The binder covers a mostly helical face of an anti-sigma factor from unclassified Gallionellaceae, where exposed hydrophobic side chains lie among polar and charged ones. It is an 87-residue helical minibinder. All structures and binding effects here are computed, and none is measured.

Target sequence: MPGRRPTRRGENQLIRIENDRLLISGPLTLETIGEIAATPLCAEQPVRVIDLGEVEKVDSAAVALLLHWLRQVAQKECKLTFANVPKELHSLAALYDVADILALSANEKA

Starting binder, the first lead: SKTVDEIIEEINKAGEKAVKENGLDDFAKKLRESLSEEEVKKIRKKARKAIEKQLKEADEDDEEEAIEKFKKEILAIFALALLPLPE

In silico complex, binder last:
Amino acid sequence: MPGRRPTRRGENQLIRIENDRLLISGPLTLETIGEIAATPLCAEQPVRVIDLGEVEKVDSAAVALLLHWLRQVAQKECKLTFANVPKELHSLAALYDVADILALSANEKA
Amino acid sequence: SKTVDEIIEEINKAGEKAVKENGLDDFAKKLRESLSEEEVKKIRKKARKAIEKQLKEADEDDEEEAIEKFKKEILAIFALALLPLPE
Repeated sequence: MPGRRPTRRGENQLIRIENDRLLISGPLTLETIGEIAATPLCAEQPVRVIDLGEVEKVDSAAVALLLHWLRQVAQKECKLTFANVPKELHSLAALYDVADILALSANEKA
Repeated sequence: SKTVDEIIEEINKAGEKAVKENGLDDFAKKLRESLSEEEVKKIRKKARKAIEKQLKEADEDDEEEAIEKFKKEILAIFALALLPLPE
């Protein structure tokens, strides 16, 4: 894989928060989710939407991250939706039959 | 050929190593704690079933490569987030 310059956006992070929207860019993998996972979603400005439109690569850690965030906000009566989910991430979630837990299908039913 | 249990053990060990190397210990624990025991049990069973299915289908062609790819890319979520698979 060719390297890029710069590989980070917004202060050396793969994430950017704009109001209630968290935008993720670049790879969402075992190597990258650690910094992203520490992001509090229900702080003073709750995040309501995770935008995955600029995600370039995923592995199954991405599914784990989405589960983590969904559960974090559910504990605090916040709501979260995922937008622009990459096709590969859909496939990984479906493989483990967790797409309905993540509410990726737009319907309330899996 | 490897058995399903051997593959699961390899995934668990690789996942524990990857979690440590990437600083994900707290993430994995918080995720596990946020899921009910029934949700974890259900997901773990589906992961095991998926491994069994892939191993059965791969026996006819190139089992080791298919399983190795499956281990690396597809099942890391359960090793990363839901370790260990139940005894």

## Variant 1: F27->L

Binding after F27->L is predicted to be weaker. F27, on binder helix 2, spans target I33, A37, A64, L65 and H68. Leucine keeps part of that patch but no longer reaches target A64 or L65, so the larger ring probably fills the space better. The starting design stays the current lead.

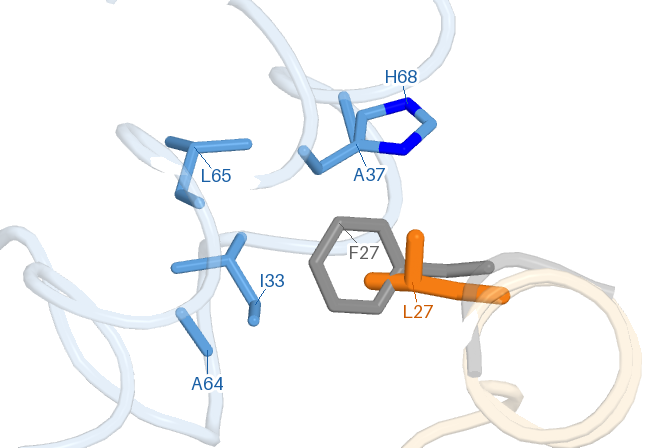
F27->L beside target I33, A37, A64, L65 and H68, with the old side chain gray, the new one orange and target residues blue. Dashes in these pictures mark polar contacts in a single prediction; the discussion ignores those that don't recur across predictions.

## Variant 2: L24->Q + I77->H + L80->V

Modeling suggests that, upon L24->Q + I77->H + L80->V, the binder loses affinity. On helix 2, Q24 adds hydrogen bonds to the backbone of target L30 and G34. On helix 4, however, H77 gives up isoleucine's packing against target S60, V63, A64 and Y96, and the shorter V80 loses target L30 and A61. The lost nonpolar contact plausibly outweighs the new bonds, and the edits are dropped.

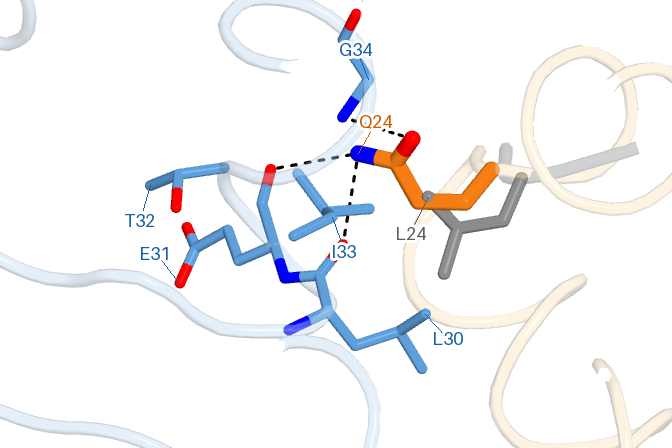
L24->Q near target L30, I33 and G34, with the old binder laid onto the new pose.

## Variant 3: A76->G

Upon A76->G, the complex is predicted to form far more readily. This helix 4 position hydrogen bonds to target S60 through its backbone both before and after. The gains are nearby: binder L75 now meets target L30 and binder L80 meets target A64, although binder F78 leaves target Y96. Glycine usually costs helix stability, but removing the methyl group may let this helix settle closer to the target. This becomes the current lead.

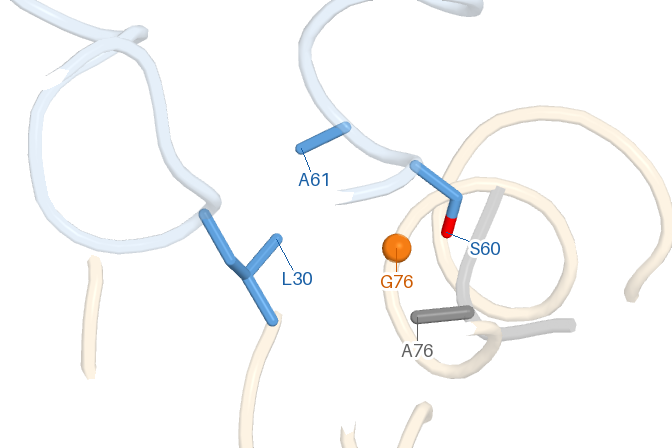
A76->G with target L30, S60 and A61.

## Variant 4: F27->W + L31->F + G76->E

Binding after F27->W + L31->F + G76->E is predicted to be much weaker. In the current lead, F27 and L31 cover a patch that includes target I33, A64, L67 and H68, while G76 sits at target S60. All three replacements are larger, so crowding is a reasonable guess, but the variant cannot be placed reliably and no single edit can be blamed. None is kept.

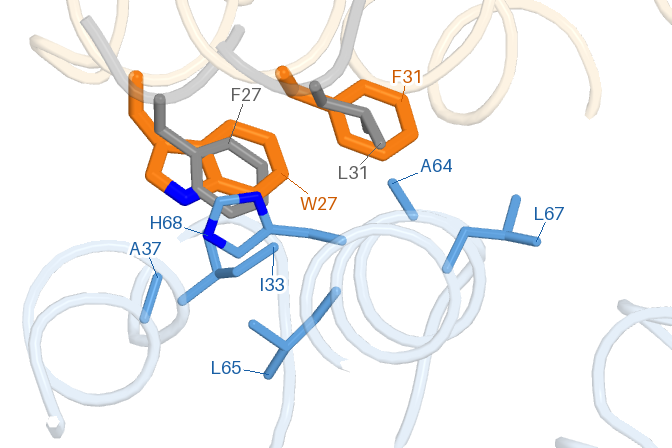
F27->W + L31->F with target I33, A37, A64, L65, L67 and H68.

## Variant 5: L35->E

Modeling suggests that L35->E costs the binder a great deal of affinity. L35 lies in a binder loop and only grazes target R71. Glutamate might look like a natural partner for that arginine, yet no trustworthy binding pose emerges. The contacts do not explain a loss this large, and leucine stays.

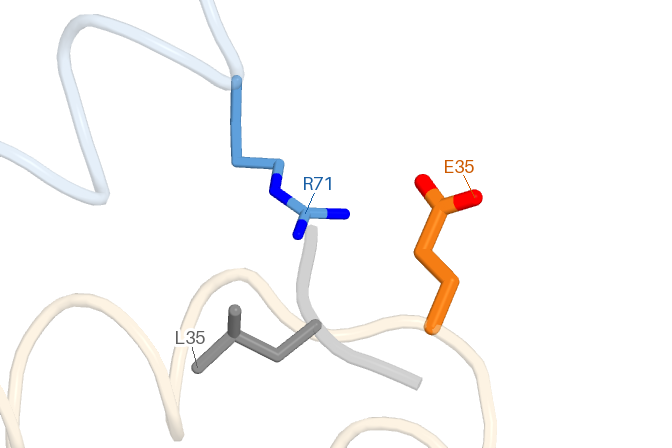
L35->E near target R71, with the variant laid onto the earlier design's pose.

## Variant 6: I74->H

Upon I74->H, the complex is expected to form more readily. On helix 4, I74 rests against target Y96 and makes a backbone hydrogen bond to target S60. Histidine preserves both, reaches target L95 and adds a hydrogen bond to target Y96. A flat, polar ring seems well suited to this leucine and tyrosine surface. The current lead now carries H74 and G76.

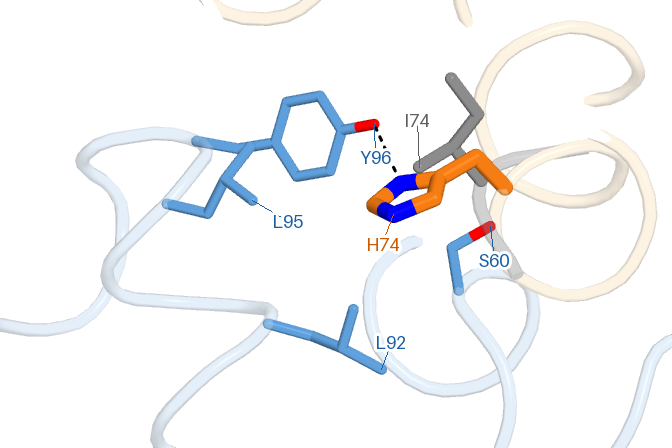
I74->H with target S60, L92, L95 and Y96.

## Variant 7: K49->E + K71->I + E73->K

Predicted binding after K49->E + K71->I + E73->K is about the same. Binder positions 49 (helix 3) and 71 (helix 4) have no lasting target contact in either form. At binder position 73, lysine turns a like-charge encounter with target E88 into a salt bridge while keeping the backbone bonds to target S60. That looks favorable, so either the benefit is small or the other edits offset it. The current lead is unchanged.

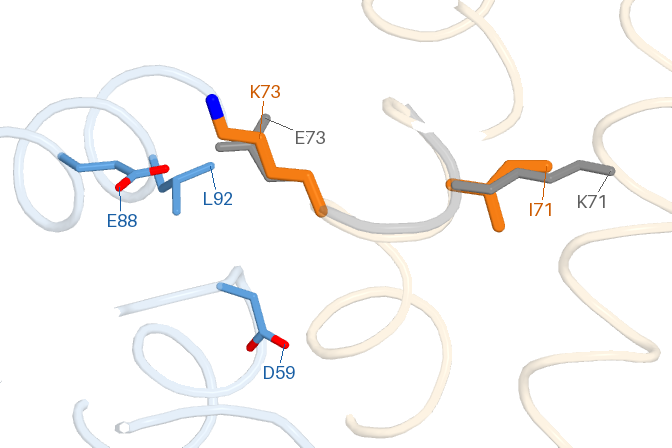
E73->K + K71->I with target D59, E88 and L92.

## Variant 8: L35->Y + K46->R + I77->H

Modeling suggests that, upon L35->Y + K46->R + I77->H, affinity falls sharply. Binder Y35 lies against target R71, but R46 on helix 3 only brushes target Y96 and D97, where lysine makes firmer contact. Binder H77 loses target V63 and A64, and helix 2 also sheds hydrophobic contacts. As in variant 2, histidine at 77 is a suspect without being isolated. The set is discarded.

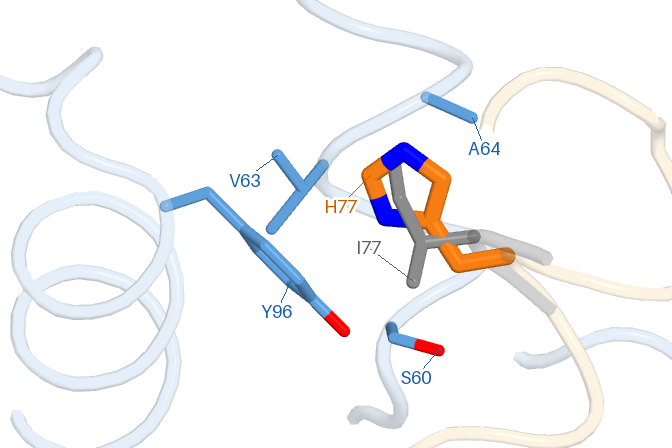
I77->H with target S60, V63, A64 and Y96.

## Variant 9: H74->Y

Upon H74->Y, the complex is predicted to form about as readily. Tyrosine still covers target L95 and Y96, but the hydrogen bonds from this position to target S60 and Y96 disappear, while binder E73 picks up contacts with target L95 and Y96. The tie suggests that having a ring here may matter more than histidine's particular bonds. H74 is retained.

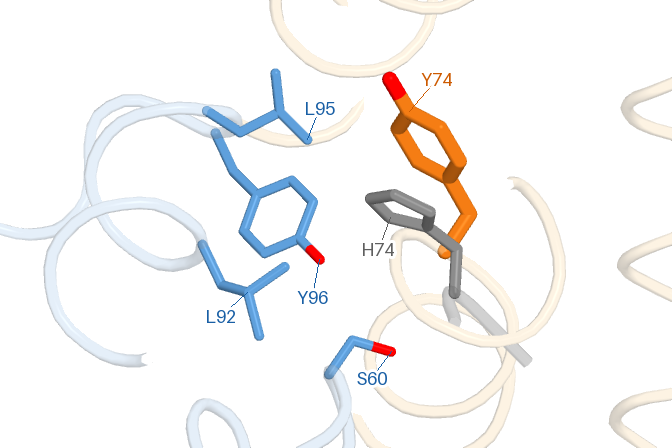
H74->Y with target S60, L92, L95 and Y96.

## Variant 10: F27->M + L35->I + H74->V

Binding after F27->M + L35->I + H74->V is computed to be far weaker. Binder M27 reaches the same target residues as phenylalanine, and I35 remains at the fringe of target R71. The clearest change is at binder V74, which loses target L95 and only skims S60 and Y96. That fits the value of a ring at 74, although the other edits may contribute. The current lead stands.

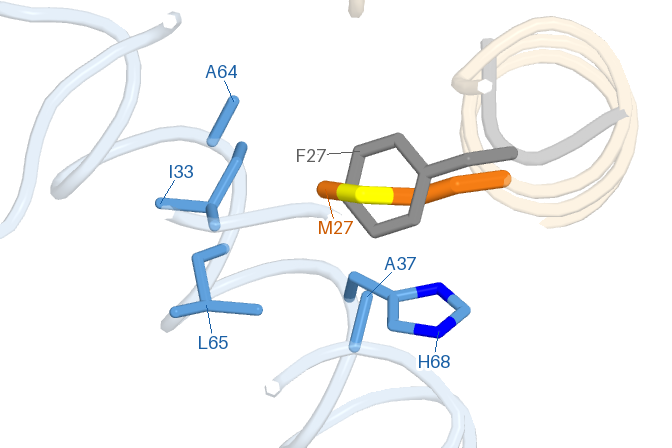
F27->M with target I33, A37, A64, L65 and H68.

## Variant 11: L80->W

Modeling suggests that, upon L80->W, the binder loses much of its affinity. L80 on helix 4 nestles among target L30, A61 and A64, whereas tryptophan keeps only A64. The indole is probably too bulky for this spot, so more hydrophobic surface yields less contact. Leucine is kept.

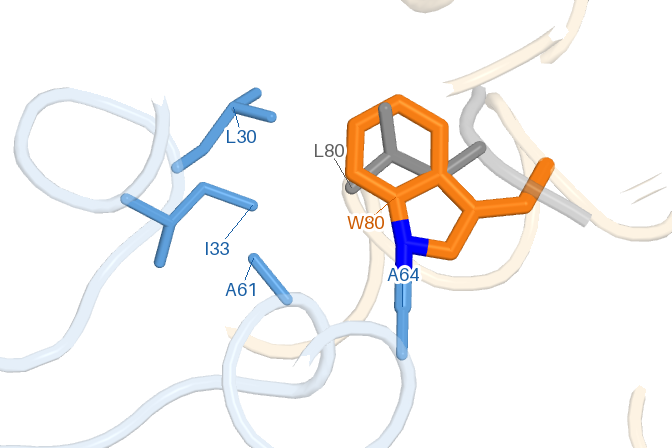
L80->W with target L30, I33, A61 and A64.

## Variant 12: F27->N + A47->T + L80->H

Upon F27->N + A47->T + L80->H, the complex is predicted to form far less readily. Binder A47, on helix 3, is only marginally in contact with target Y96, but F27 and L80 cover the nonpolar patch around target L30, I33, A61 and L65. Making both polar plausibly undermines that contact, though there is no dependable pose to check this against. The edits are not carried forward.

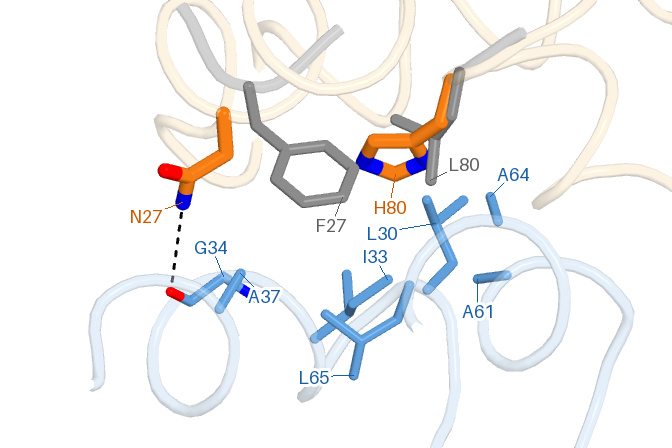
F27->N + L80->H with target L30, I33, A37, A61, A64 and L65.

## Variant 13: K46->Q

Binding after K46->Q is predicted to be essentially the same. Glutamine lies along target Y96 and D97 just as lysine does, and binder K42 gains a hydrogen bond to the backbone of target D97. A positive charge at this helix 3 position therefore seems dispensable, despite the nearby aspartate. The current lead keeps K46.

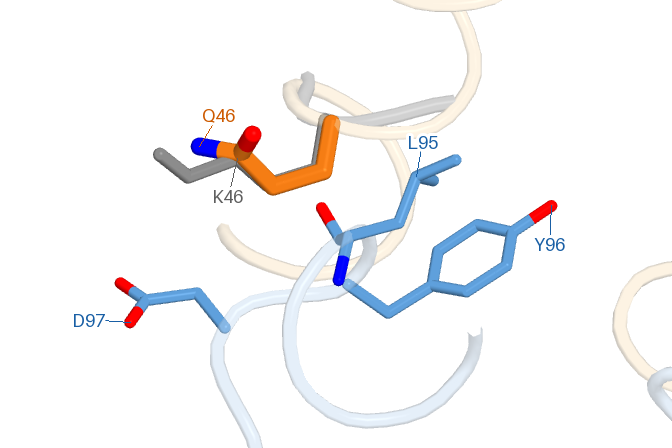
K46->Q with target L95, Y96 and D97.

## Variant 14: I77->Q

Modeling suggests a large loss of affinity upon I77->Q. The backbone hydrogen bond to target S60 survives, as does contact with target Y96, but target V63 and A64 are lost and binder L75 leaves target L30. This single edit supports what the H77 variants hint at: a polar side chain appears to be a poor match for this nonpolar site. I77 stays.

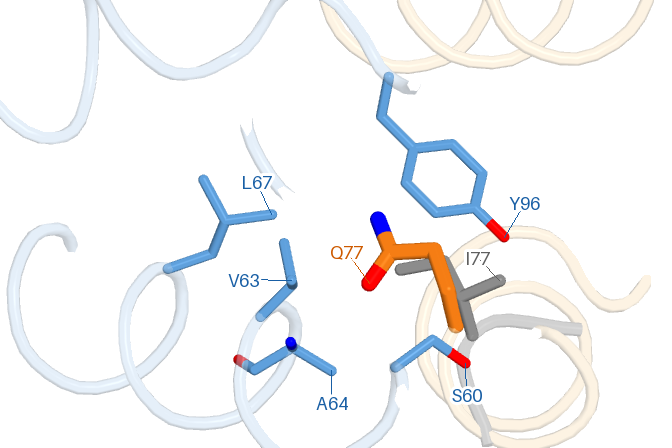
I77->Q with target S60, V63, A64, L67 and Y96.

## Variant 15: L24->D + L31->V + E73->K

Upon L24->D + L31->V + E73->K, the complex is expected to form more readily. Binder K73 again forms a salt bridge with target E88. Helix 2 actually gives up some packing: D24 leaves target I33, and V31 keeps target H68 but not A64 or L67. Meanwhile, new hydrogen bonds join binder N22 to the backbone of target L30 and binder S34 to target H68.

Since E73->K also appears in the neutral variant 7, the salt bridge cannot simply take the credit, and a resettling of helix 2 may contribute. All three edits enter the current lead.

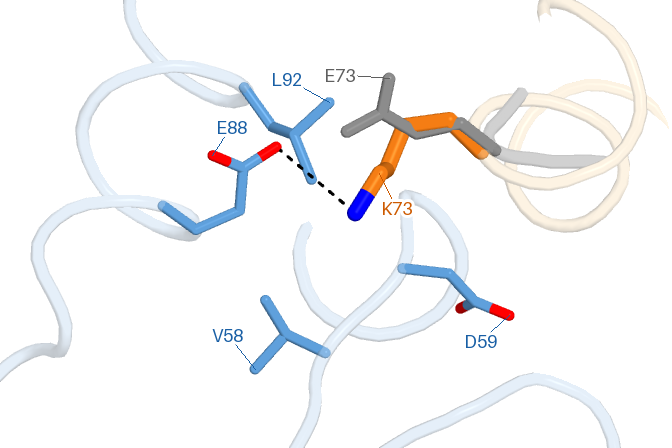
E73->K with target V58, D59, E88 and L92.

## Variant 16: K42->R + K45->R + I77->F

Binding after K42->R + K45->R + I77->F is predicted to be much weaker. On helix 3, R42 trades a hydrogen bond to the backbone of target D97 for a salt bridge with that residue, while position 45 still makes no stable contact. Binder F77 keeps isoleucine's partners and adds target A64 and L67. These apparent gains do not explain the result. The ring may strain the fit, but it is not tested alone, and the edits are dropped.

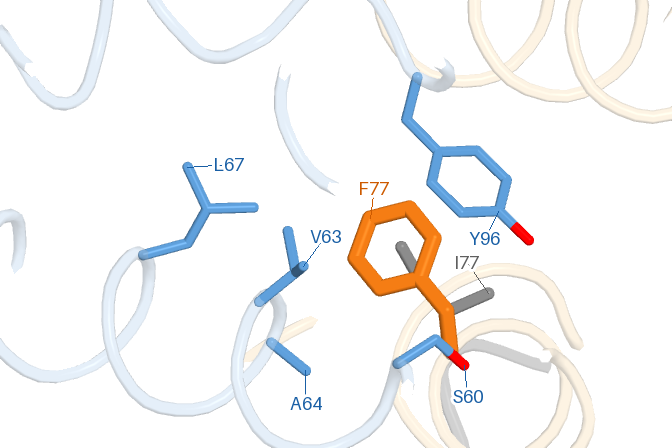
I77->F with target S60, V63, A64, L67 and Y96.

## What this target wants

The best design overall is variant 15, which carries L24->D + L31->V + E73->K + I74->H + A76->G. It is predicted to bind far better than the start, and its interface is modeled with confidence.

Final sequence: SKTVDEIIEEINKAGEKAVKENGDDDFAKKVRESLSEEEVKKIRKKARKAIEKQLKEADEDDEEEAIEKFKKKHLGIFALALLPLPE

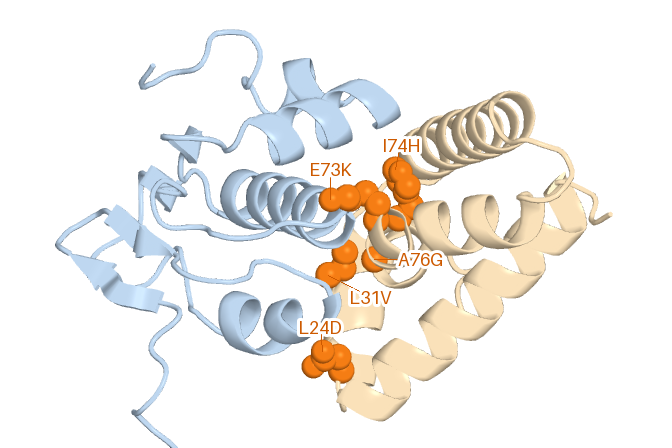
The whole final complex, with the target pale blue, the binder pale orange and side chains that differ from the start as orange spheres.

The predictions favor a binder whose helix 4 backbone hydrogen bonds to target S60, with glycine at binder position 76. Around it, they favor medium-sized aliphatic side chains: I77 against target V63 and Y96, and L80 against target L30, A61 and A64. Rings do best at binder position 74, where histidine or tyrosine covers target L95 and Y96, and at 27, where phenylalanine covers target I33, A37 and L65.

The edges allow more freedom. Binder position 46 accepts glutamine, and K73 opposite target E88 is favored in combination with D24 and V31. The predictions argue against polar residues at binder position 77, tryptophan at 80, leucine at 27 and glutamate at 35. Phenylalanine at 77 is also suspect, and its variant shows that added contacts need not improve predicted binding.